# Side-chain swaps in a minibinder against GDP-mannose pyrophosphatase

The target was GDP-mannose pyrophosphatase from Cytophagales.

Target sequence: MKDNQAKIIKEETVFDNHFKIKKATLQITNPNGEWSEEMERMNFERGDSVAAVIYIQDKDEYLFTRQFRYPTYQTDNGWILELVAGSVEEGEEPIETLKREIMEEAGFETDEPVHLSTFFVSPGGTSERIHLYLCNTSSDRQKEQGGGAEEENEHIELVFLSKEDVKRRLAAQEFNDAKTLIGLLQTIK

Starting binder sequence: HSSFFNDDFDLSAYLTPKMRESLVEAAENDPEKIEKLIEEAERTGNDLLAQILAAVLLEAEERQQQ

Predicted structure:
């Protein structure tokens, strides 16, 4: 590959409380191989997240959350099916966060998570990545009804869909959350 | 507070509750700093950050009118 390069001339943290906002002065190589003029870019540096495709083996079902996402209301009805997900806390490994979020949101114990992919959420604005996993379980391993963090989860519905229904909805383009679509495409045969 | 979707709605996809409260408090204490950061985010082409900061500034203003 021809060298795609960047050099950071300076970088400063312009906000630092539970997350960071950084501003950098930098140059990059243009497609013609020449260095650009100096430019400034900002990063909303809020750490990573995890998400789980949860497959309930004895029921042949997948588990989702459904909640209202205001930004989607203008172009959709606002209620979006998503995977169980959460932010990685400082000092946690992604798998620790994942198991905690699954228990808090859905109440399930699962088999050891299987990593599927890691990808940027919105690289134009934030360095956040999602670490996406497959988590197999069974219906008798739901130890709670979900809704772990009361205030944050009181508006979240758990939705169980059969594998057949998931396949039908995928063919009908009824999944429109990126991490959810990616996870289902990686796991549904 | 008593607006449609105001506490858990606009920012939860991007900010944990701690992050949101931290940024709203900064906006309450120094709204001009947040306004300047919005302008910088727009100038540098970071539309996501600009939208987050604008929503936070609005929430801070609403809290202070209580």
């Amino acid at each position: 590959m021809k060298d795609n390069q960047a050099k950071i001339i300076k970088e400063e943290t312009v906000f630092d409380n539970h997350f960071k906002i950084k501003k950098a002065t930098l140059q990059i190589t243009n497609p013609n191989g020449e260095w650009s003029e100096e430019m400034e870019r900002m990063n909303f540096e809020r750490g990573d997240s995890v998400a789980a495709v949860i497959y309930i083996q004895d029921k042949d079902e997948y588990l989702f959350t459904r909640q209202f996402r205001y930004p989607t209301y203008q172009t959709d009805n606002g209620w979006i099916l998503e995977l169980v997900a959460g932010s990685v806390e400082e000092g946690e490994e992604p798998i620790e966060t994942l198991k905690r979020e699954i228990m808090e949101e859905a109440g399930f114990e699962t088999d050891e998570p299987v990593h599927l992919s890691t990808f940027f959420v919105s690289p134009g604005g934030t360095s956040e990545r999602i670490h996406l996993y497959l988590c197999n379980t069974s219906s008798d391993r739901q130890k709670e009804q979900g809704g772990g963090a009361e205030e944050e989860n009181e508006h979240i519905e758990l939705v169980f869909l059969s594998k057949e229904d998931v396949k039908r909805r995928l063919a009908a383009q009824e999944f429109n959350d990126a991490k959810t679509l990616i996870g289902l495409l990686q796991t549904i045969k | 507070h008593s607006s449609f979707f105001n506490d858990d709605f606009d920012l939860s996809a991007y900010l944990t509750p701690k992050m949101r409260e931290s940024l709203v408090e900064a906006a309450e204490n120094d709204p001009e700093k947040i306004e300047k950061l919005i302008e910088e985010a727009e100038r540098t082409g970071n539309d996501l950050l600009a939208q987050i900061l604008a929503a936070v500034l609005l929430e801070a203003e609403e809290r202070q009118q209580q």

Nothing here was tested at the bench: all structures and all effects on binding are a model's predictions.

## Step 1: A13M, E40L and N46S

With A13M, E40L and N46S in the binder, computed binding went down sharply, and the model could not place the variant reliably. Binder E40, in helix 2, had formed a salt bridge with target K23 and rested against target M42. Binder N46, in the following loop, had hydrogen-bonded to the backbone of target M42 and G125. Leucine carries no charge and serine has less reach, so both polar anchors may have been lost. Binder A13, a loop residue, had made no lasting contact. The starting design was kept.

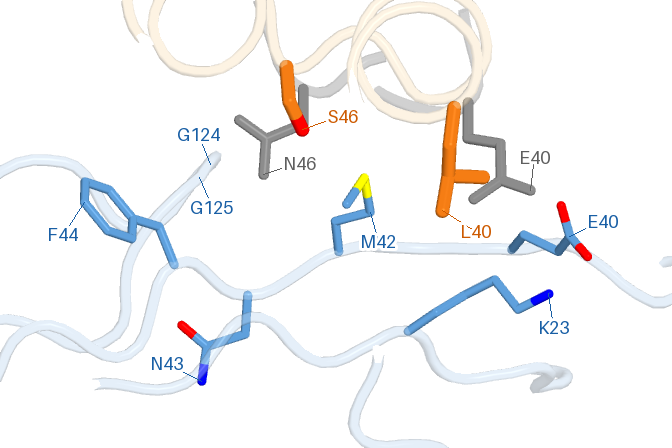
E40L and N46S near target K23, M42 and G125, with old side chains in gray, new ones in orange and target residues in blue. Here and below, any dashes link polar atoms that lie close in one sampled model; the discussion ignores those that don't recur across predictions.

## Step 2: F9W, S12E and T44N

The swaps F9W, S12E and T44N were computed to be strongly unfavorable, leaving the binding position uncertain. Binder T44, in helix 2, had lain against target E40, R41 and M42, and asparagine lacks the branched shape and methyl group that may suit this spot. In the binder's opening loop, S12 had hydrogen-bonded to target R69, while F9 had no regular partner. No single swap could be blamed, and none was retained.

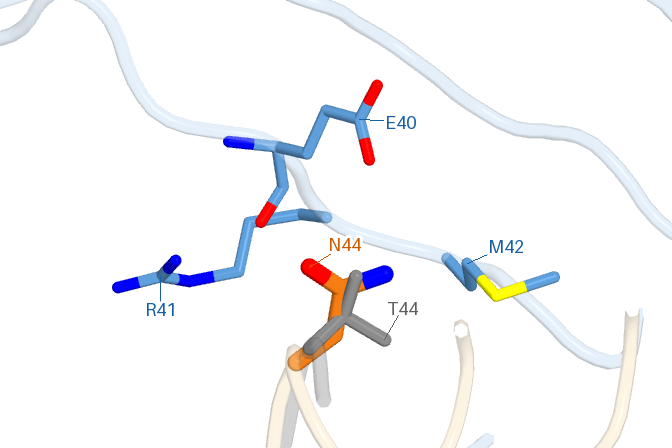
T44N beside target E40, R41 and M42.

## Step 3: D8N and S22A

Computed binding went up with D8N and S22A. Binder D8 had made no persistent contact, but the neutral N8 settled against target Y70. In helix 1, binder S22 had hydrogen-bonded to target N17 and its backbone, whereas A22 merely leaned on that residue. Those hydrogen bonds were apparently dispensable. The gain may have come from the new contact, from alanine's preference for helices, or from both. This variant became the best design so far.

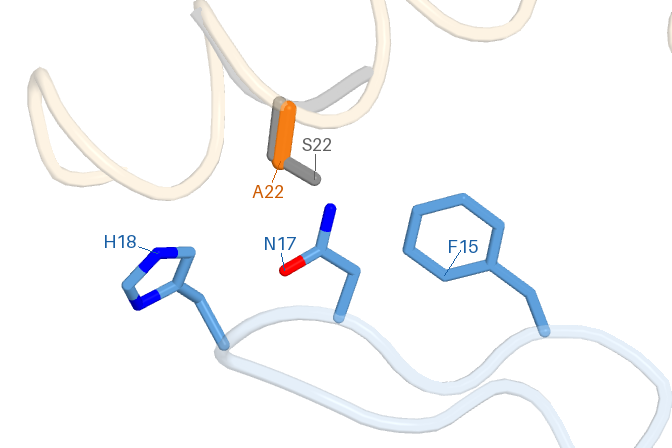
S22A with target F15, N17 and H18.

## Step 4: K18R and M19Q

Swapping in K18R and M19Q sent computed binding far down. Both sit in helix 1, where R18 touched target H18 just as lysine had. Binder M19 had fitted against target H18, F19 and R46, but Q19 no longer reached the arginine. Elsewhere, binder Y14 lost target F44, and binder L48 lost target G125 and T126. A polar amide probably filled this partly aromatic site less well than methionine. The pair was dropped.

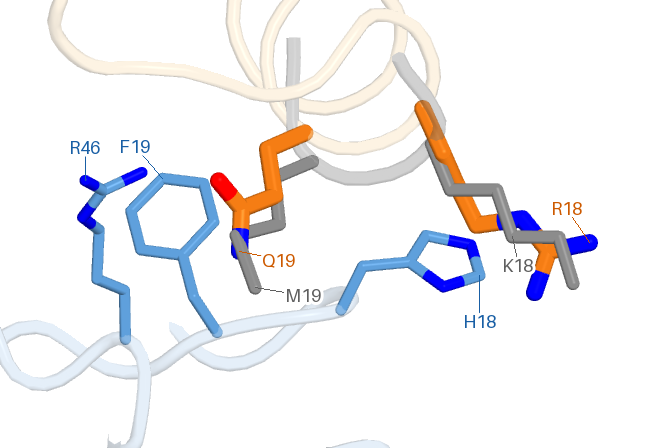
K18R and M19Q facing target H18, F19 and R46.

## Step 5: A22S, T44N and I52K

Together, A22S, T44N and I52K were computed to be highly unfavorable, and no dependable complex emerged. A22S restored the original serine beside target N17, and T44N again removed the threonine next to target M42. Binder I52, in helix 3, had rested on target F44, so lysine there would bring a charge into a hydrophobic contact, a plausible cost. The step 3 design stayed in place.

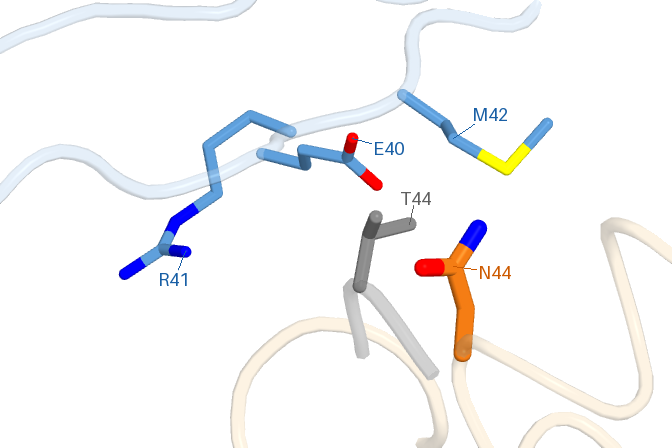
T44N next to target E40, R41 and M42.

## Step 6: L48M and L49V

Computed binding went down steeply with L48M and L49V, and the model found no convincing placement. At the start of helix 3, binder L48 had covered target G125 and T126, while binder L49 had met target I21 and M42. Both swaps preserved hydrophobic character, which suggests that shape mattered too: methionine is more flexible, and valine is shorter and less suited to a helix. Both leucines were kept.

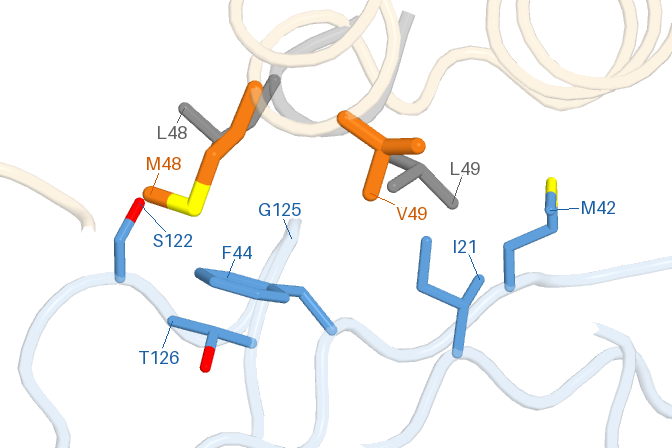
L48M and L49V near target I21, M42, G125 and T126.

## Step 7: K18Q, T44K and N46H

The combination of K18Q, T44K and N46H was computed to be very unfavorable, with no trustworthy binding position. Binder K18 had touched target H18. Lysine at binder position 44 would put a long, charged chain where compact threonine had sat, close to target R41. Histidine at binder position 46 might not reproduce asparagine's hydrogen bonds to the target backbone. The swaps were discarded with their separate effects unresolved.

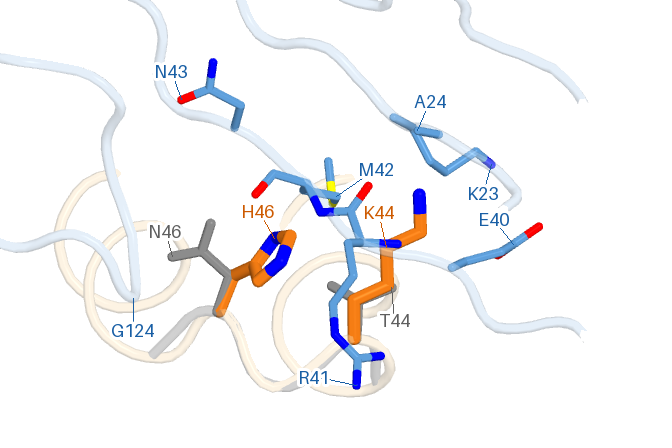
T44K and N46H, overlaid on the earlier design's pose, near target E40, R41, M42 and G124.

## Step 8: S3F and I52V

S3F and I52V made computed binding go up. Binder position 3, near the N-terminus, had no stable target contact with either side chain. The smaller V52 only grazed target F44, but binder L49 now reached that ring, so trimming the isoleucine may have let helix 3 seat differently. An indirect contribution from S3F could not be excluded. Both swaps joined the best design so far.

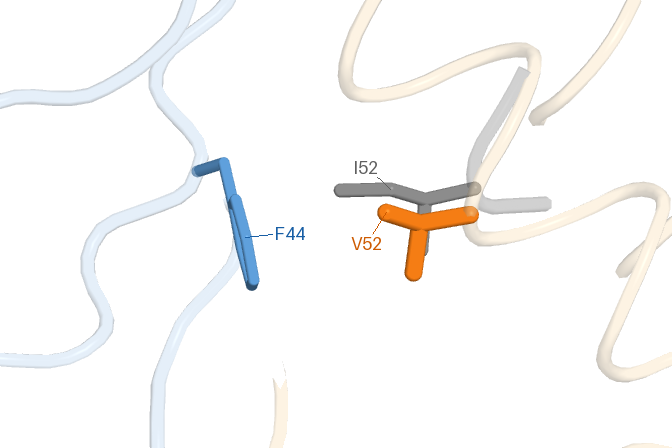
I52V beside target F44.

## Step 9: K18R, E32K and Q65A

With K18R, E32K and Q65A, computed binding was essentially unchanged. Arginine preserved lysine's contact with target H18, as might be expected of another long, positive side chain. Binder positions 32 and 65, in helices 2 and 3, stayed clear of the target before and after. The swaps were not adopted.

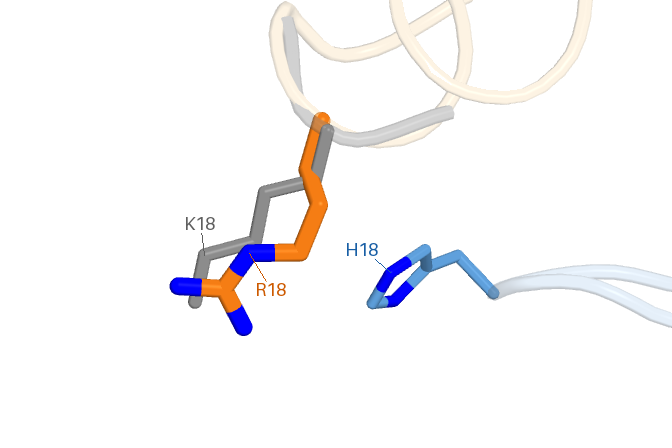
K18R against target H18.

## Step 10: K18R and A54K

Pairing K18R with A54K was computed to be about neutral. Binder R18 again lay against target H18, and position 54 in helix 3 engaged the target as neither alanine nor lysine. This tolerance of arginine pointed to M19Q as the likelier cause of the drop in step 4. The step 8 design remained the best so far.

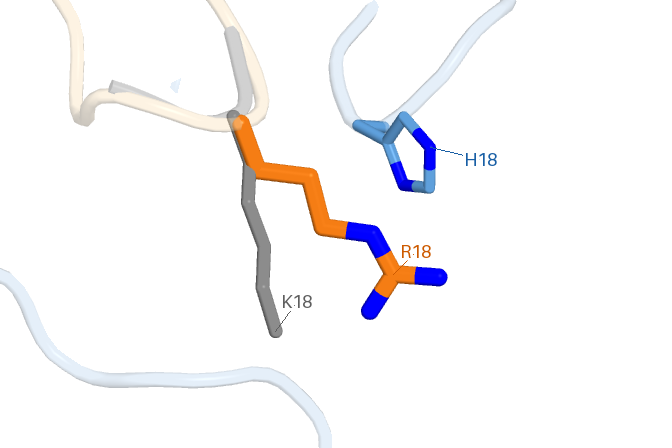
K18R alongside target H18.

## Step 11: M19K and K33P

Computed binding went down a long way with M19K and K33P, and the variant could not be positioned with confidence. Lysine at binder position 19 would carry a positive charge toward target R46, where methionine had fitted. Binder K33 had only brushed target V14, but proline lacks a backbone amide hydrogen and could have distorted helix 2. Neither swap was carried forward.

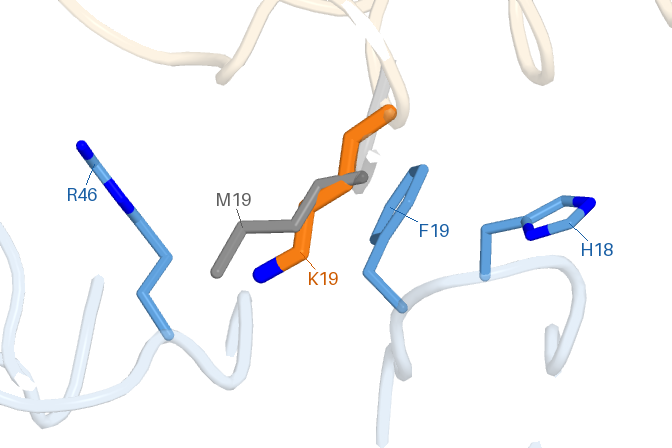
M19K near target H18, F19 and R46.

## Step 12: K18R, V56G and E61R

The set K18R, V56G and E61R was computed to be favorable. Binder R18 kept the contact with target H18, while positions 56 and 61 in helix 3 had no consistent target partner before or after. The differences appeared elsewhere: binder D10 gained a salt bridge with target R69, binder A22 reached target H18, and binder A26 replaced binder L23 against target F15. Since K18R had brought no evident gain earlier, the helix 3 swaps may have adjusted the fit indirectly, though the contacts did not show how. All three entered the best design so far.

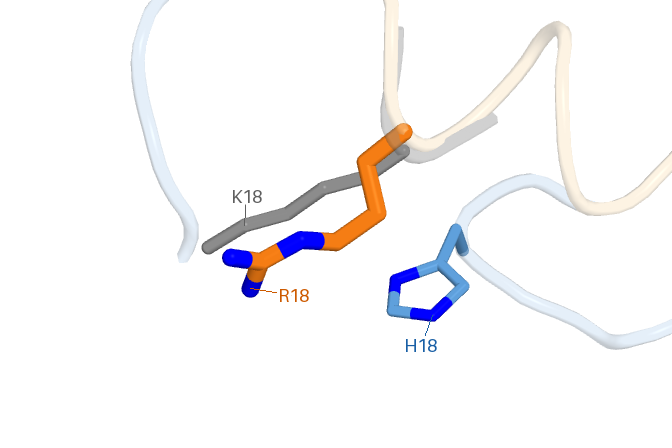
K18R next to target H18.

## Step 13: F5L, M19A and R43L

After F5L, M19A and R43L, computed binding went down. Binder A19 still touched target H18 but fell short of target F19 and R46. In helix 2, L43 gave up arginine's salt bridge with target E40, along with its potentially repulsive closeness to target K23. Binder position 5 stayed out of the interface. Binder T44 picked up target R41, but the step 12 contacts of binder D10 and A22 disappeared. Lost packing and charge pairing may both have counted, and the variant was set aside.

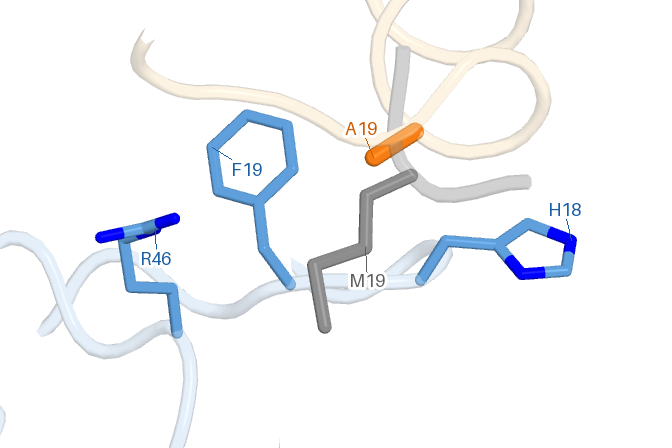
M19A facing target H18, F19 and R46.

## Step 14: N6D, R18E and M19E

N6D, R18E and M19E were computed to be unfavorable. Binder E19 kept contact with target H18 and F19 and even formed a salt bridge with target R46. However, binder E18 scarcely reached target H18, and loop residue D6 lost asparagine's faint contact with target Y70. Binder T44 gained target R41, but binder D10 parted from target R69, and binder L48 from target G125 and T126. The new salt bridge apparently did not repay these losses, so the step 12 design was kept.

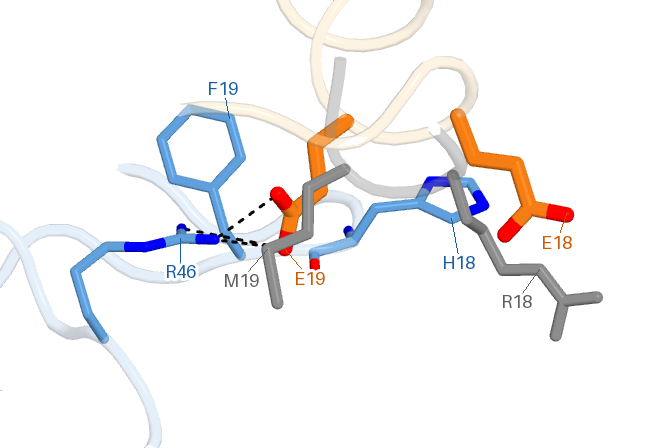
R18E and M19E with target H18, F19 and R46.

## Step 15: L23A and L49Y

L23A and L49Y drove computed binding far down, leaving no credible arrangement of the complex. Binder L23, in helix 1, had rested on target F19, which alanine might not reach. Binder L49 had nestled among target I21, M42 and F44, where tyrosine's ring and hydroxyl may have been too bulky and polar. Both swaps were dropped.

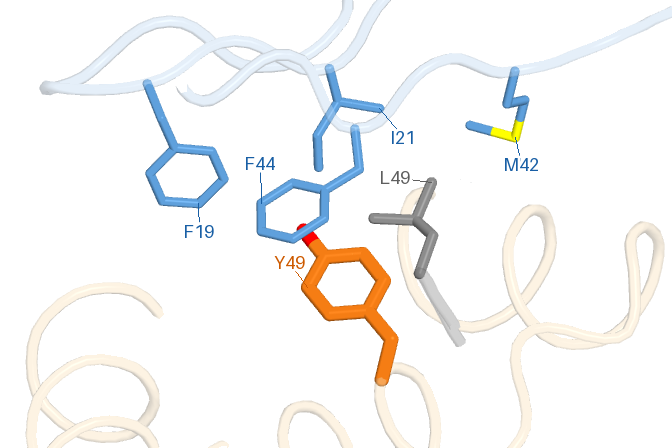
L49Y, overlaid on the earlier design's pose, among target F19, I21, M42 and F44.

## The resulting design

The best design overall came from step 12 and carried S3F, D8N, K18R, S22A, I52V, V56G and E61R. Its computed binding was far above that of the start, and its interface was predicted with confidence.

Final binder sequence: HSFFFNDNFDLSAYLTPRMREALVEAAENDPEKIEKLIEEAERTGNDLLAQVLAAGLLEARERQQQ

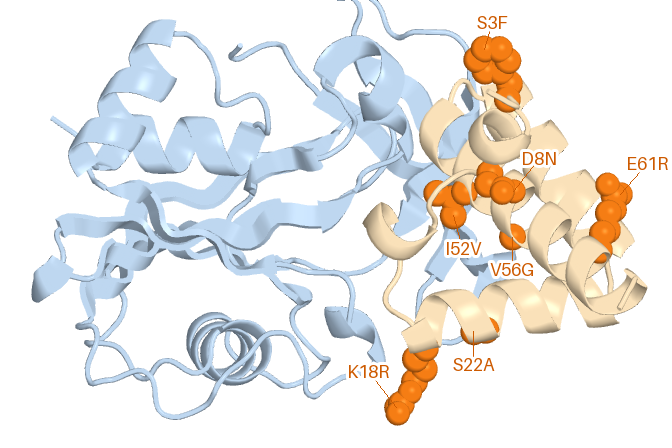
The whole final complex, with the target in pale blue, the binder in pale orange and side chains that differ from the start as orange spheres.

## What this target wants from a binder

The predictions favored close-fitting hydrophobic side chains over target F19, I21, M42 and F44, supplied by binder Y14, L15, M19, L23, L48, L49, V52 and L53. Every variant that replaced binder M19 or L49 fared worse, although each also carried other swaps. Binder position 18 accepted lysine or arginine beside target H18, and alanine sufficed at binder position 22.

Around this core, the predictions favored acidic binder residues D10 and E40 opposite target R69 and K23, and binder R43 opposite target E40. They also favored keeping compact T44 against target M42, and N46 hydrogen-bonded to the backbone of target M42 and G125. On this computed evidence, the changes to avoid are charged, polar or much smaller residues at binder position 19, a charge at 52, reshaped side chains at 44, 48 and 49, and loss of the polar anchors at 40 and 46.